# Side-Chain Recognition Between a Minibinder and a Bosea DUF6894 Protein

The target was a DUF6894 domain-containing protein from Bosea, possibly a single domain of it. Its binding site spanned several strands and a neighboring helix, where hydrophobic side chains and small alanines lay among charged, mostly acidic residues.

Target sequence: MPRYRFITNNGGDHAVEIECQDDKVAREEARKAFAEAAHDALVDADDFEMTMTVEAKGKVIYRARFSFDGGDVN

Starting design, a helical minibinder of 84 residues: PRSILELLREASRSRNRAEFARRIDATMAYARSLSPEEKRESRAYNESAAGKREYREVKRLMRENMGIPPFLFAVIFRPAAHLL

Predicted structure:
Amino acid sequence: MPRYRFITNNGGDHAVEIECQDDKVAREEARKAFAEAAHDALVDADDFEMTMTVEAKGKVIYRARFSFDGGDVN
Amino acid sequence: PRSILELLREASRSRNRAEFARRIDATMAYARSLSPEEKRESRAYNESAAGKREYREVKRLMRENMGIPPFLFAVIFRPAAHLL
Repeated sequence: MPRYRFITNNGGDHAVEIECQDDKVAREEARKAFAEAAHDALVDADDFEMTMTVEAKGKVIYRARFSFDGGDVN
Repeated sequence: PRSILELLREASRSRNRAEFARRIDATMAYARSLSPEEKRESRAYNESAAGKREYREVKRLMRENMGIPPFLFAVIFRPAAHLL
């Protein structure tokens, strides 16, 4: 199975390499994983941004950004 | 090891990134090696209340011990679970 590199911009260089069946599976699973991580972040913060990148053979094939700006309104 | 979560818990105790990467590869190999019955049992555990509780605990340990943020842990777990 092809190897994919998954990267997040979380205050440093964070990456893992995982085998996935193909680009579609890698993108879909990364998107679902990102949604889970966003849920966790929303529980803890009103203000944040998170990003992820999926690479195949050194080429970016998918990226996402999620930003949230919440807060009480006077 | 009875589940991929038990192997991932052990991986959370790796001394360095090379050992961690090796343990992740071993977890994938383990999942591929299971019989159809063992795969069914592993999936059932992962979906159980106990399995979900262990998933959250291992996610915490990955962050605390290895600096693996929740996104990357989920990326590791989801493909491993697909091999089941």

All complexes were modeled, and all binding outcomes were predicted from them rather than measured. Each trial was made from, and compared with, the best design so far, called the reference.

## 1. A74V and I76T

When it came to A74V with I76T, predicted binding got far worse. In the binder's fifth helix, Ala74 had rested against target Ala33, and Ile76 against target Val16 and Ile18. The variant could not be placed reliably. Valine may have crowded a close fit, or threonine's hydroxyl may have suited the hydrophobic strand residues poorly.

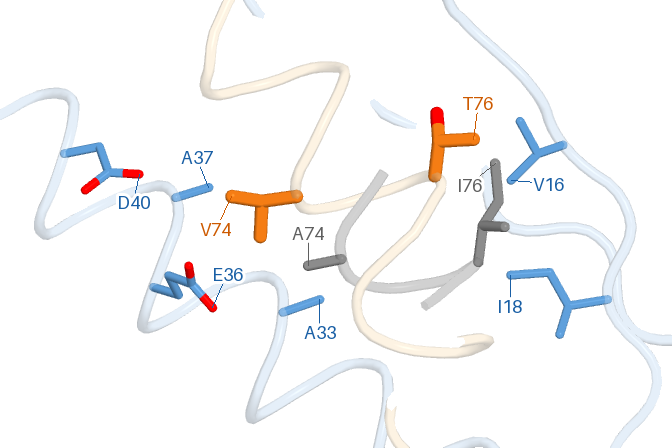
A74V and I76T near target Val16, Ile18 and Ala33, with old side chains gray, new ones orange and target residues blue. Each close-up shows one of several predicted models, with close polar atoms joined by dashes; the description keeps to bonds found in a majority of the models.

## 2. H82F

The computed reading of H82F was a probable large loss in affinity. Binder His82, late in helix 5, had hydrogen-bonded to target Glu29, and the variant had no dependable pose. Phenylalanine kept a ring but lacked histidine's nitrogens, perhaps leaving the carboxylate beside a bulky nonpolar group.

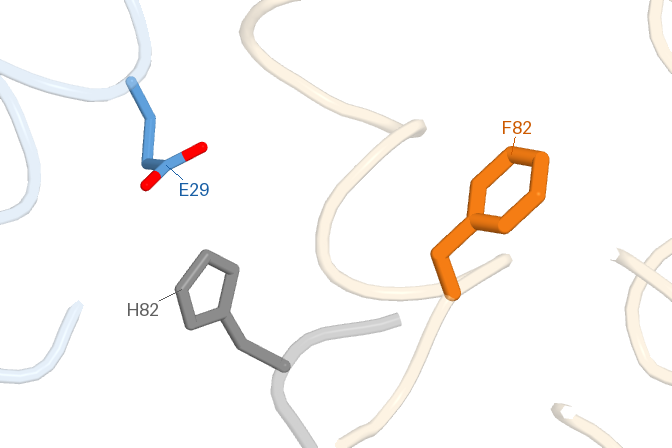
H82F beside target Glu29, with the variant laid onto the earlier design's pose.

## 3. R17L

The predicted binding call for R17L was a loss. Arg17, in binder helix 2, had made a hydrogen bond to the backbone of target Ala15. Leucine's side chain had no donor and found no lasting contact in exchange, which plausibly explained the decline.

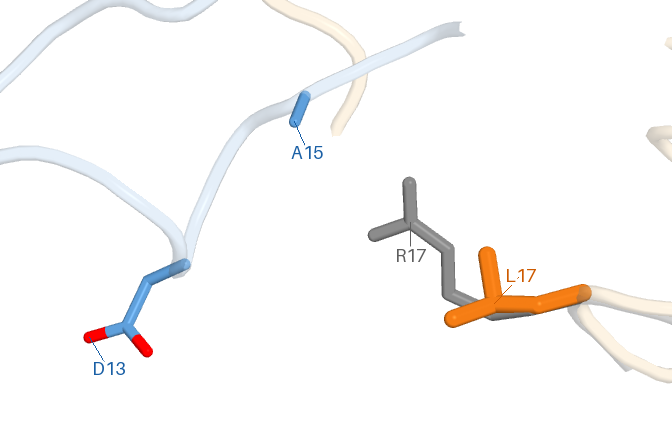
R17L with target Asp13 and Ala15.

## 4. M28F and P70A

With M28F and P70A, the modeled association seemed to improve. In binder helix 2, Phe28 lay against target Ile18, as methionine had. In helix 5, Ala70 only grazed target Ala37 and Asp40, like the proline before it. A rigid ring may have covered the isoleucine better, but the unchanged contacts offered no explanation, and neither substitution could be credited alone. Both were carried forward in the new reference.

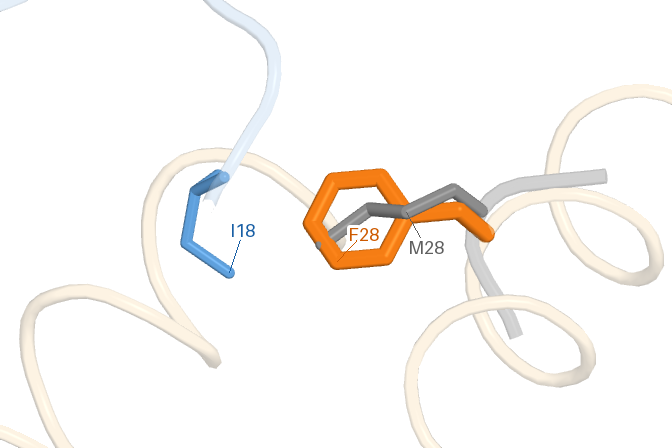
M28F beside target Ile18.

## 5. D25Y

As for D25Y, predicted binding became much worse. Asp25, in binder helix 2, had formed a salt bridge with target Arg3, whereas tyrosine held no steady contact. The binder shifted, parting its Arg32 from target Glu19 and its Ile76 from target Ile18. The cost probably reflected this wider disturbance more than the missing charge alone.

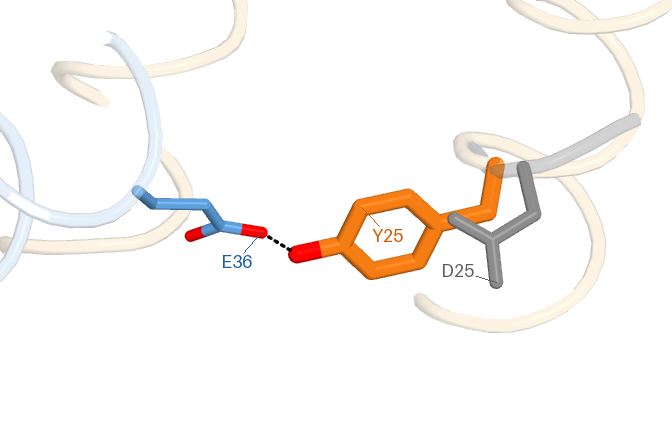
D25Y with target Glu36, the old binder laid onto the new pose.

## 6. L72V and R78L

The prediction for L72V with R78L read as a probable steep fall in affinity. In binder helix 5, Leu72 had reached target Phe6, Thr8, His14, Ala15 and Val16; the shorter valine kept only Val16. Binder Leu78 still leaned on target Lys32 and Ala33 but lacked arginine's salt bridge to Glu29. Binder Asp25, Gly67 and Ile76 also lost their links to target Arg3, His14 and Ile18, respectively. Reduced packing and lost charge pairing could both have contributed.

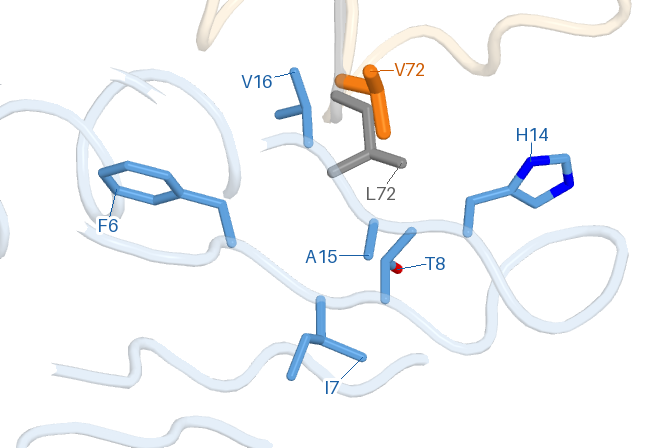
L72V among target Phe6, Thr8, His14, Ala15 and Val16.

## 7. R78V

For R78V, the computed binding call was a large loss. Binder Arg78 had paired with target Glu29 and lain across Lys32 and Ala33 on the target helix, despite the lysine's like charge. No trustworthy pose emerged with valine. Short, nonpolar and branched near the backbone, it may have served both the charged surface and the binder's own helix poorly.

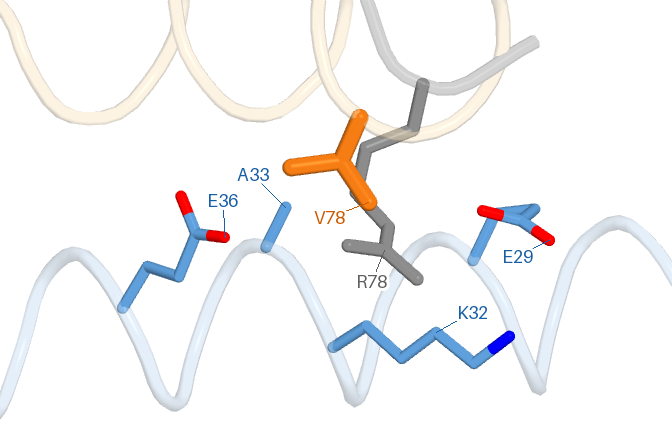
R78V with target Glu29, Lys32, Ala33 and Glu36.

## 8. R17K and P69V

With R17K and P69V, the modeled association seemed to deteriorate sharply. In this reference, binder Arg17 only brushed target Asp13 and Ala15, while Pro69, in the loop before helix 5, sat against target His14. The variant's placement was uncertain. Lysine preserved the charge, whereas valine removed proline's backbone constraint and may have loosened the loop, although the two effects were not separated.

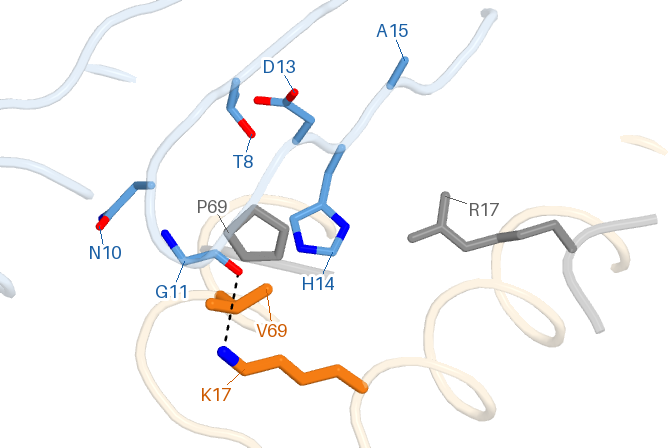
P69V and R17K near target Thr8, Asp13, His14 and Ala15.

## 9. Y55L

When it came to Y55L, computed binding got far worse. Tyr55, in binder helix 4, had both lain against target Glu36 and hydrogen-bonded to it. Leucine offered neither the ring's reach nor its hydroxyl, a possible reason why no convincing complex was obtained.

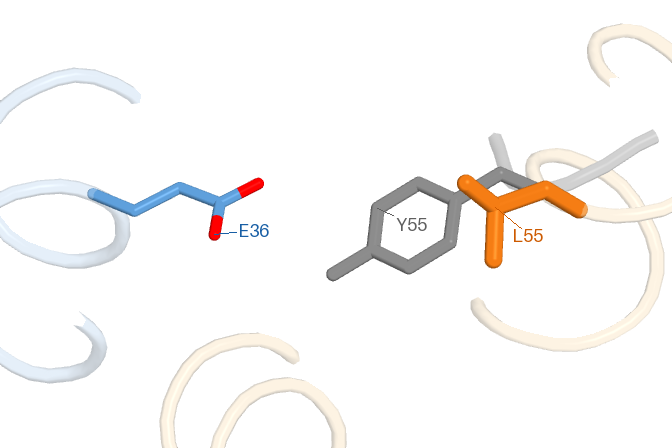
Y55L beside target Glu36.

## 10. I24L

The modeled reading of I24L was a probable loss in affinity. Ile24, in binder helix 2, had just skimmed target Ile18, and leucine made no consistent contact. Binder His82 gained packing against target Glu29, while binder Asp25 lost its salt bridge to target Arg3. These small changes did not clearly explain the result.

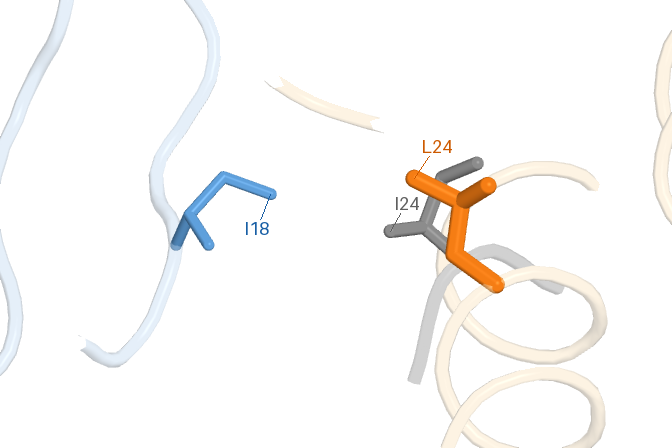
I24L near target Ile18.

## 11. Y55F and I76L

The predicted call for Y55F with I76L was a heavy loss of binding. Phenylalanine removed the hydroxyl that binder Tyr55 had offered target Glu36, and leucine rearranged the branching with which binder Ile76 had met target Val16 and Ile18. The pose was unresolved, and either substitution, however conservative it looked, could have been responsible.

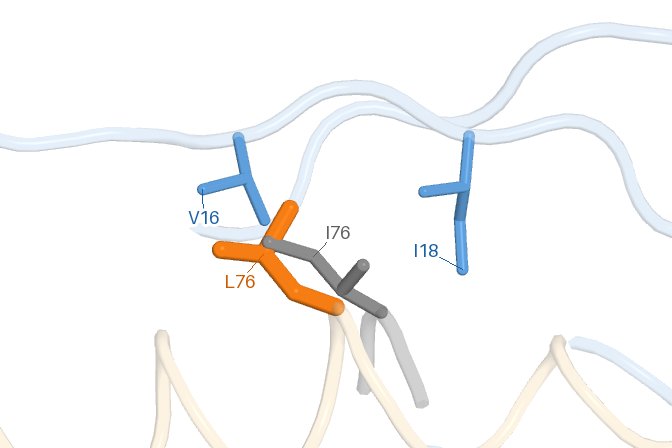
I76L with target Val16 and Ile18.

## 12. Y55W

With Y55W, the computed association seemed to weaken greatly. Tryptophan placed a larger ring and a differently positioned donor where binder Tyr55 had engaged target Glu36, and it gave no reliable pose. Together with Y55L, this suggested that the position depended on tyrosine's particular geometry and that hydrophobic or aromatic character was insufficient.

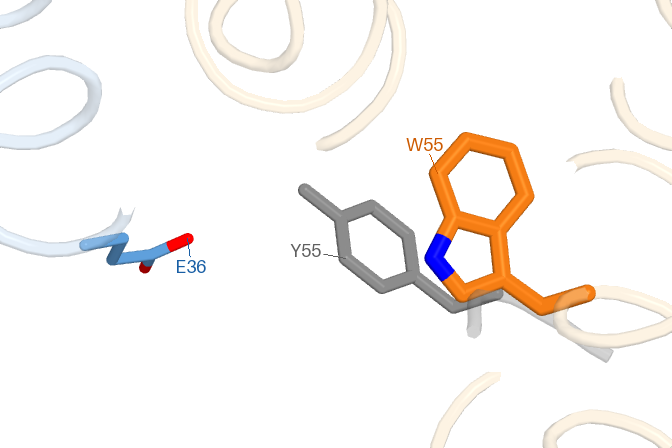
Y55W beside target Glu36.

## 13. F28I and R32F

As for F28I with R32F, predicted binding got worse. In binder helix 2, Ile28 maintained contact with target Ile18, while Phe32 traded arginine's salt bridge with target Glu19 for packing against target Met1. That nonpolar contact may have been a poor exchange for an ion pair, though the smaller residue at binder position 28 could also have mattered.

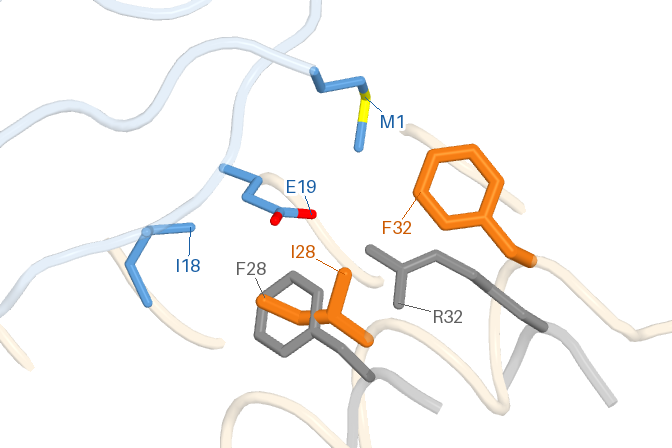
R32F and F28I with target Met1, Ile18 and Glu19.

## 14. G67Y and P69L

The prediction for G67Y with P69L pointed to a probable large drop in affinity. Both binder loop residues had engaged target His14, Gly67 through a backbone hydrogen bond and Pro69 through packing. The variant could not be positioned with confidence. Glycine's freedom and proline's rigidity may have shaped a turn that bulkier residues could not reproduce.

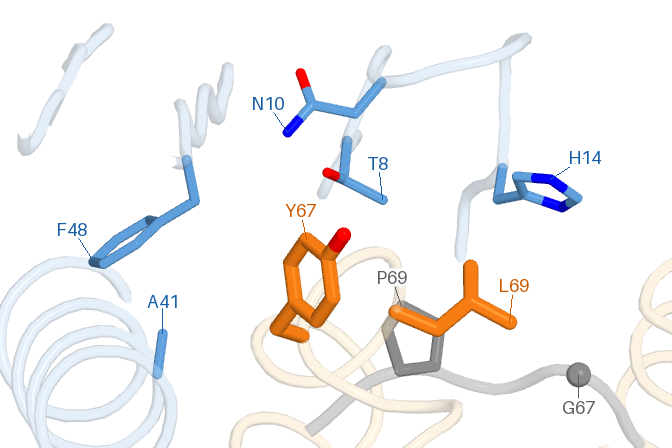
P69L and G67Y near target Thr8, Asn10, His14, Ala41 and Phe48.

## 15. R78N

The computed binding call for R78N was essentially no change. Binder Asn78 gave up arginine's contacts with target Glu29, Lys32 and Ala33 and hydrogen-bonded to target Glu36. That glutamate lost its packing with binder Tyr55 and its salt bridge with binder Lys59, while target Ile18 exchanged binder Ile76 for Val75. The new hydrogen bond and relief from the nearby like charge may have balanced the losses. The reference kept Arg78.

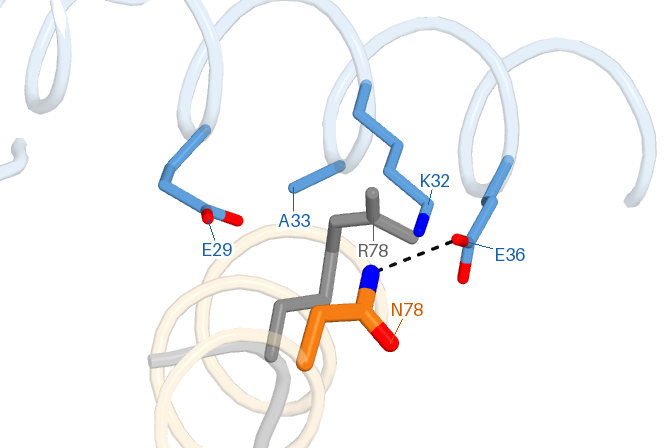
R78N with target Glu29, Lys32, Ala33 and Glu36.

## 16. R32D and F71M

With R32D and F71M, the modeled association seemed to deteriorate severely. Phe71, in binder helix 5, had nestled among target Thr8, Ala30, Ala33, Phe34 and Met52; methionine instead met target Ile18 in a shifted pose. Binder Asp32, now charged like its former target partner Glu19, held no stable contact. Binder Val75 gained target Val16, but binder Tyr55, Lys59 and Ile76 all lost interactions. Either the missing aromatic anchor or the charge reversal could have driven the shift.

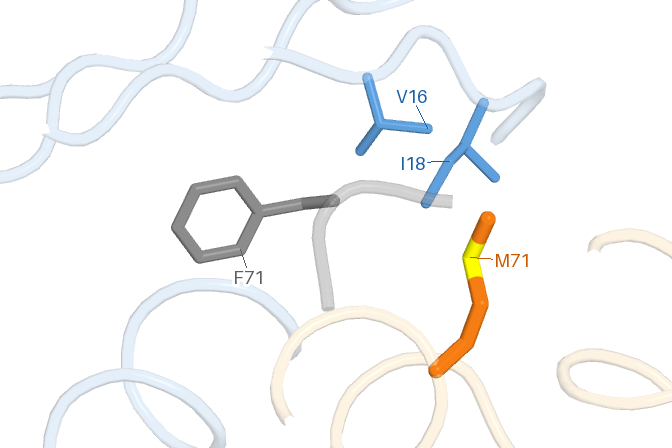
F71M with target Val16 and Ile18, the old binder laid onto the new pose.

## 17. V75L

When it came to V75L, predicted binding got far worse. Val75, in binder helix 5, had touched target Phe6 and Ala33, and leucine added Glu29 and Ala30. However, binder Asp25, Ile76 and Arg78 came away from target Arg3, Ile18 and Ala33, respectively. The longer side chain may have acted as a wedge, gaining contacts at its neighbors' expense.

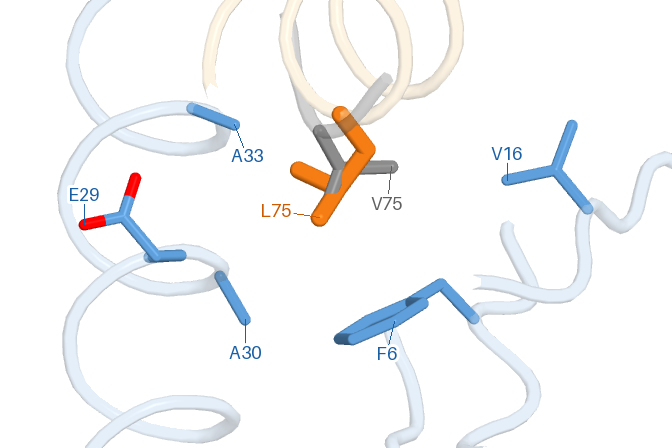
V75L among target Phe6, Val16, Glu29, Ala30 and Ala33.

## 18. P79L

The computed reading of P79L was a probable gain in affinity. Pro79, in binder helix 5, had contacted only target Ile18, whereas leucine also reached Phe6, Cys20 and Glu29. Binder His82 gained packing against target Val25, although binder Asp25 lost its salt bridge to target Arg3. Leucine probably filled space that proline had left open, and its backbone amide may have steadied the helix. This variant became the reference.

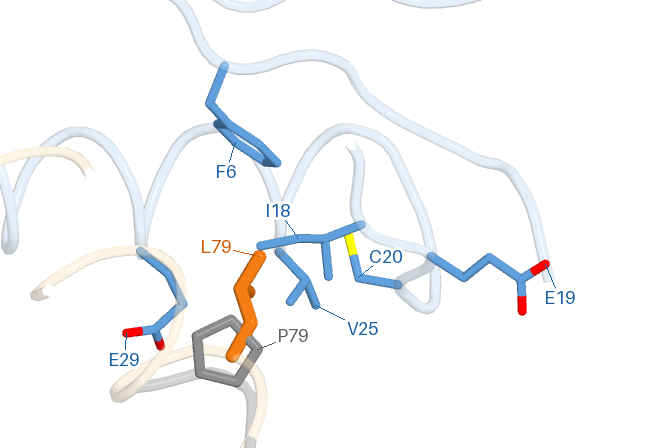
P79L among target Phe6, Ile18, Cys20, Val25 and Glu29.

## The final design and the target's preferences

The best design carried M28F, P70A and P79L. It was predicted to bind far better than the starting design, with a confidently modeled interface.

Final sequence: PRSILELLREASRSRNRAEFARRIDATFAYARSLSPEEKRESRAYNESAAGKREYREVKRLMRENMGIPAFLFAVIFRLAAHLL

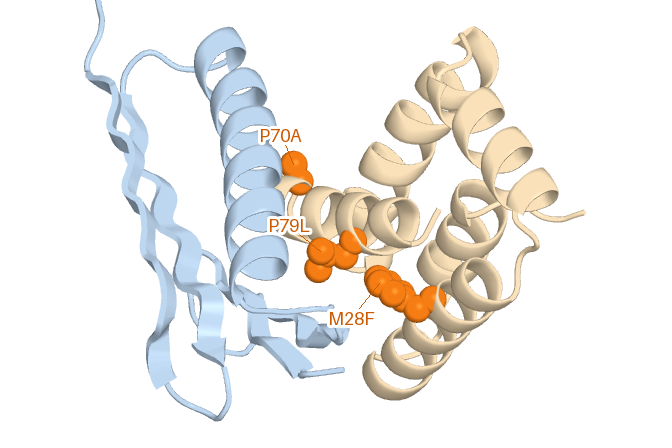
The final complex, with the target pale blue, the binder pale orange and side chains differing from the start as orange spheres.

The predictions favored a closely fitted hydrophobic face on binder helix 5. Aromatic Phe71 bridged the target's helix and strands, Leu72 and Ile76 lay along its strands, and compact Ala74 and Val75 faced target Ala33. Added bulk depended on location: leucine was favored at binder position 79 and strongly disfavored at 75. Binder Phe28, favored jointly with Ala70, also covered target Ile18.

Around this core, the predictions favored polar partners for the target's acids: binder Arg32 for Glu19, Tyr55 for Glu36, and Lys59, never itself varied, for Glu36 and Asp40. Binder position 78 accepted arginine or asparagine, and the salt bridge from binder Asp25 appeared dispensable. Single substitutions to avoid in the binder were leucine at 17, 24, 55 or 75, tyrosine at 25, tryptophan at 55, valine at 78 and phenylalanine at 82. On the less direct evidence of paired substitutions, the predictions also favored preserving the binder's Gly67 and Pro69 loop and the side-chain shapes at positions 71, 72, 74 and 76.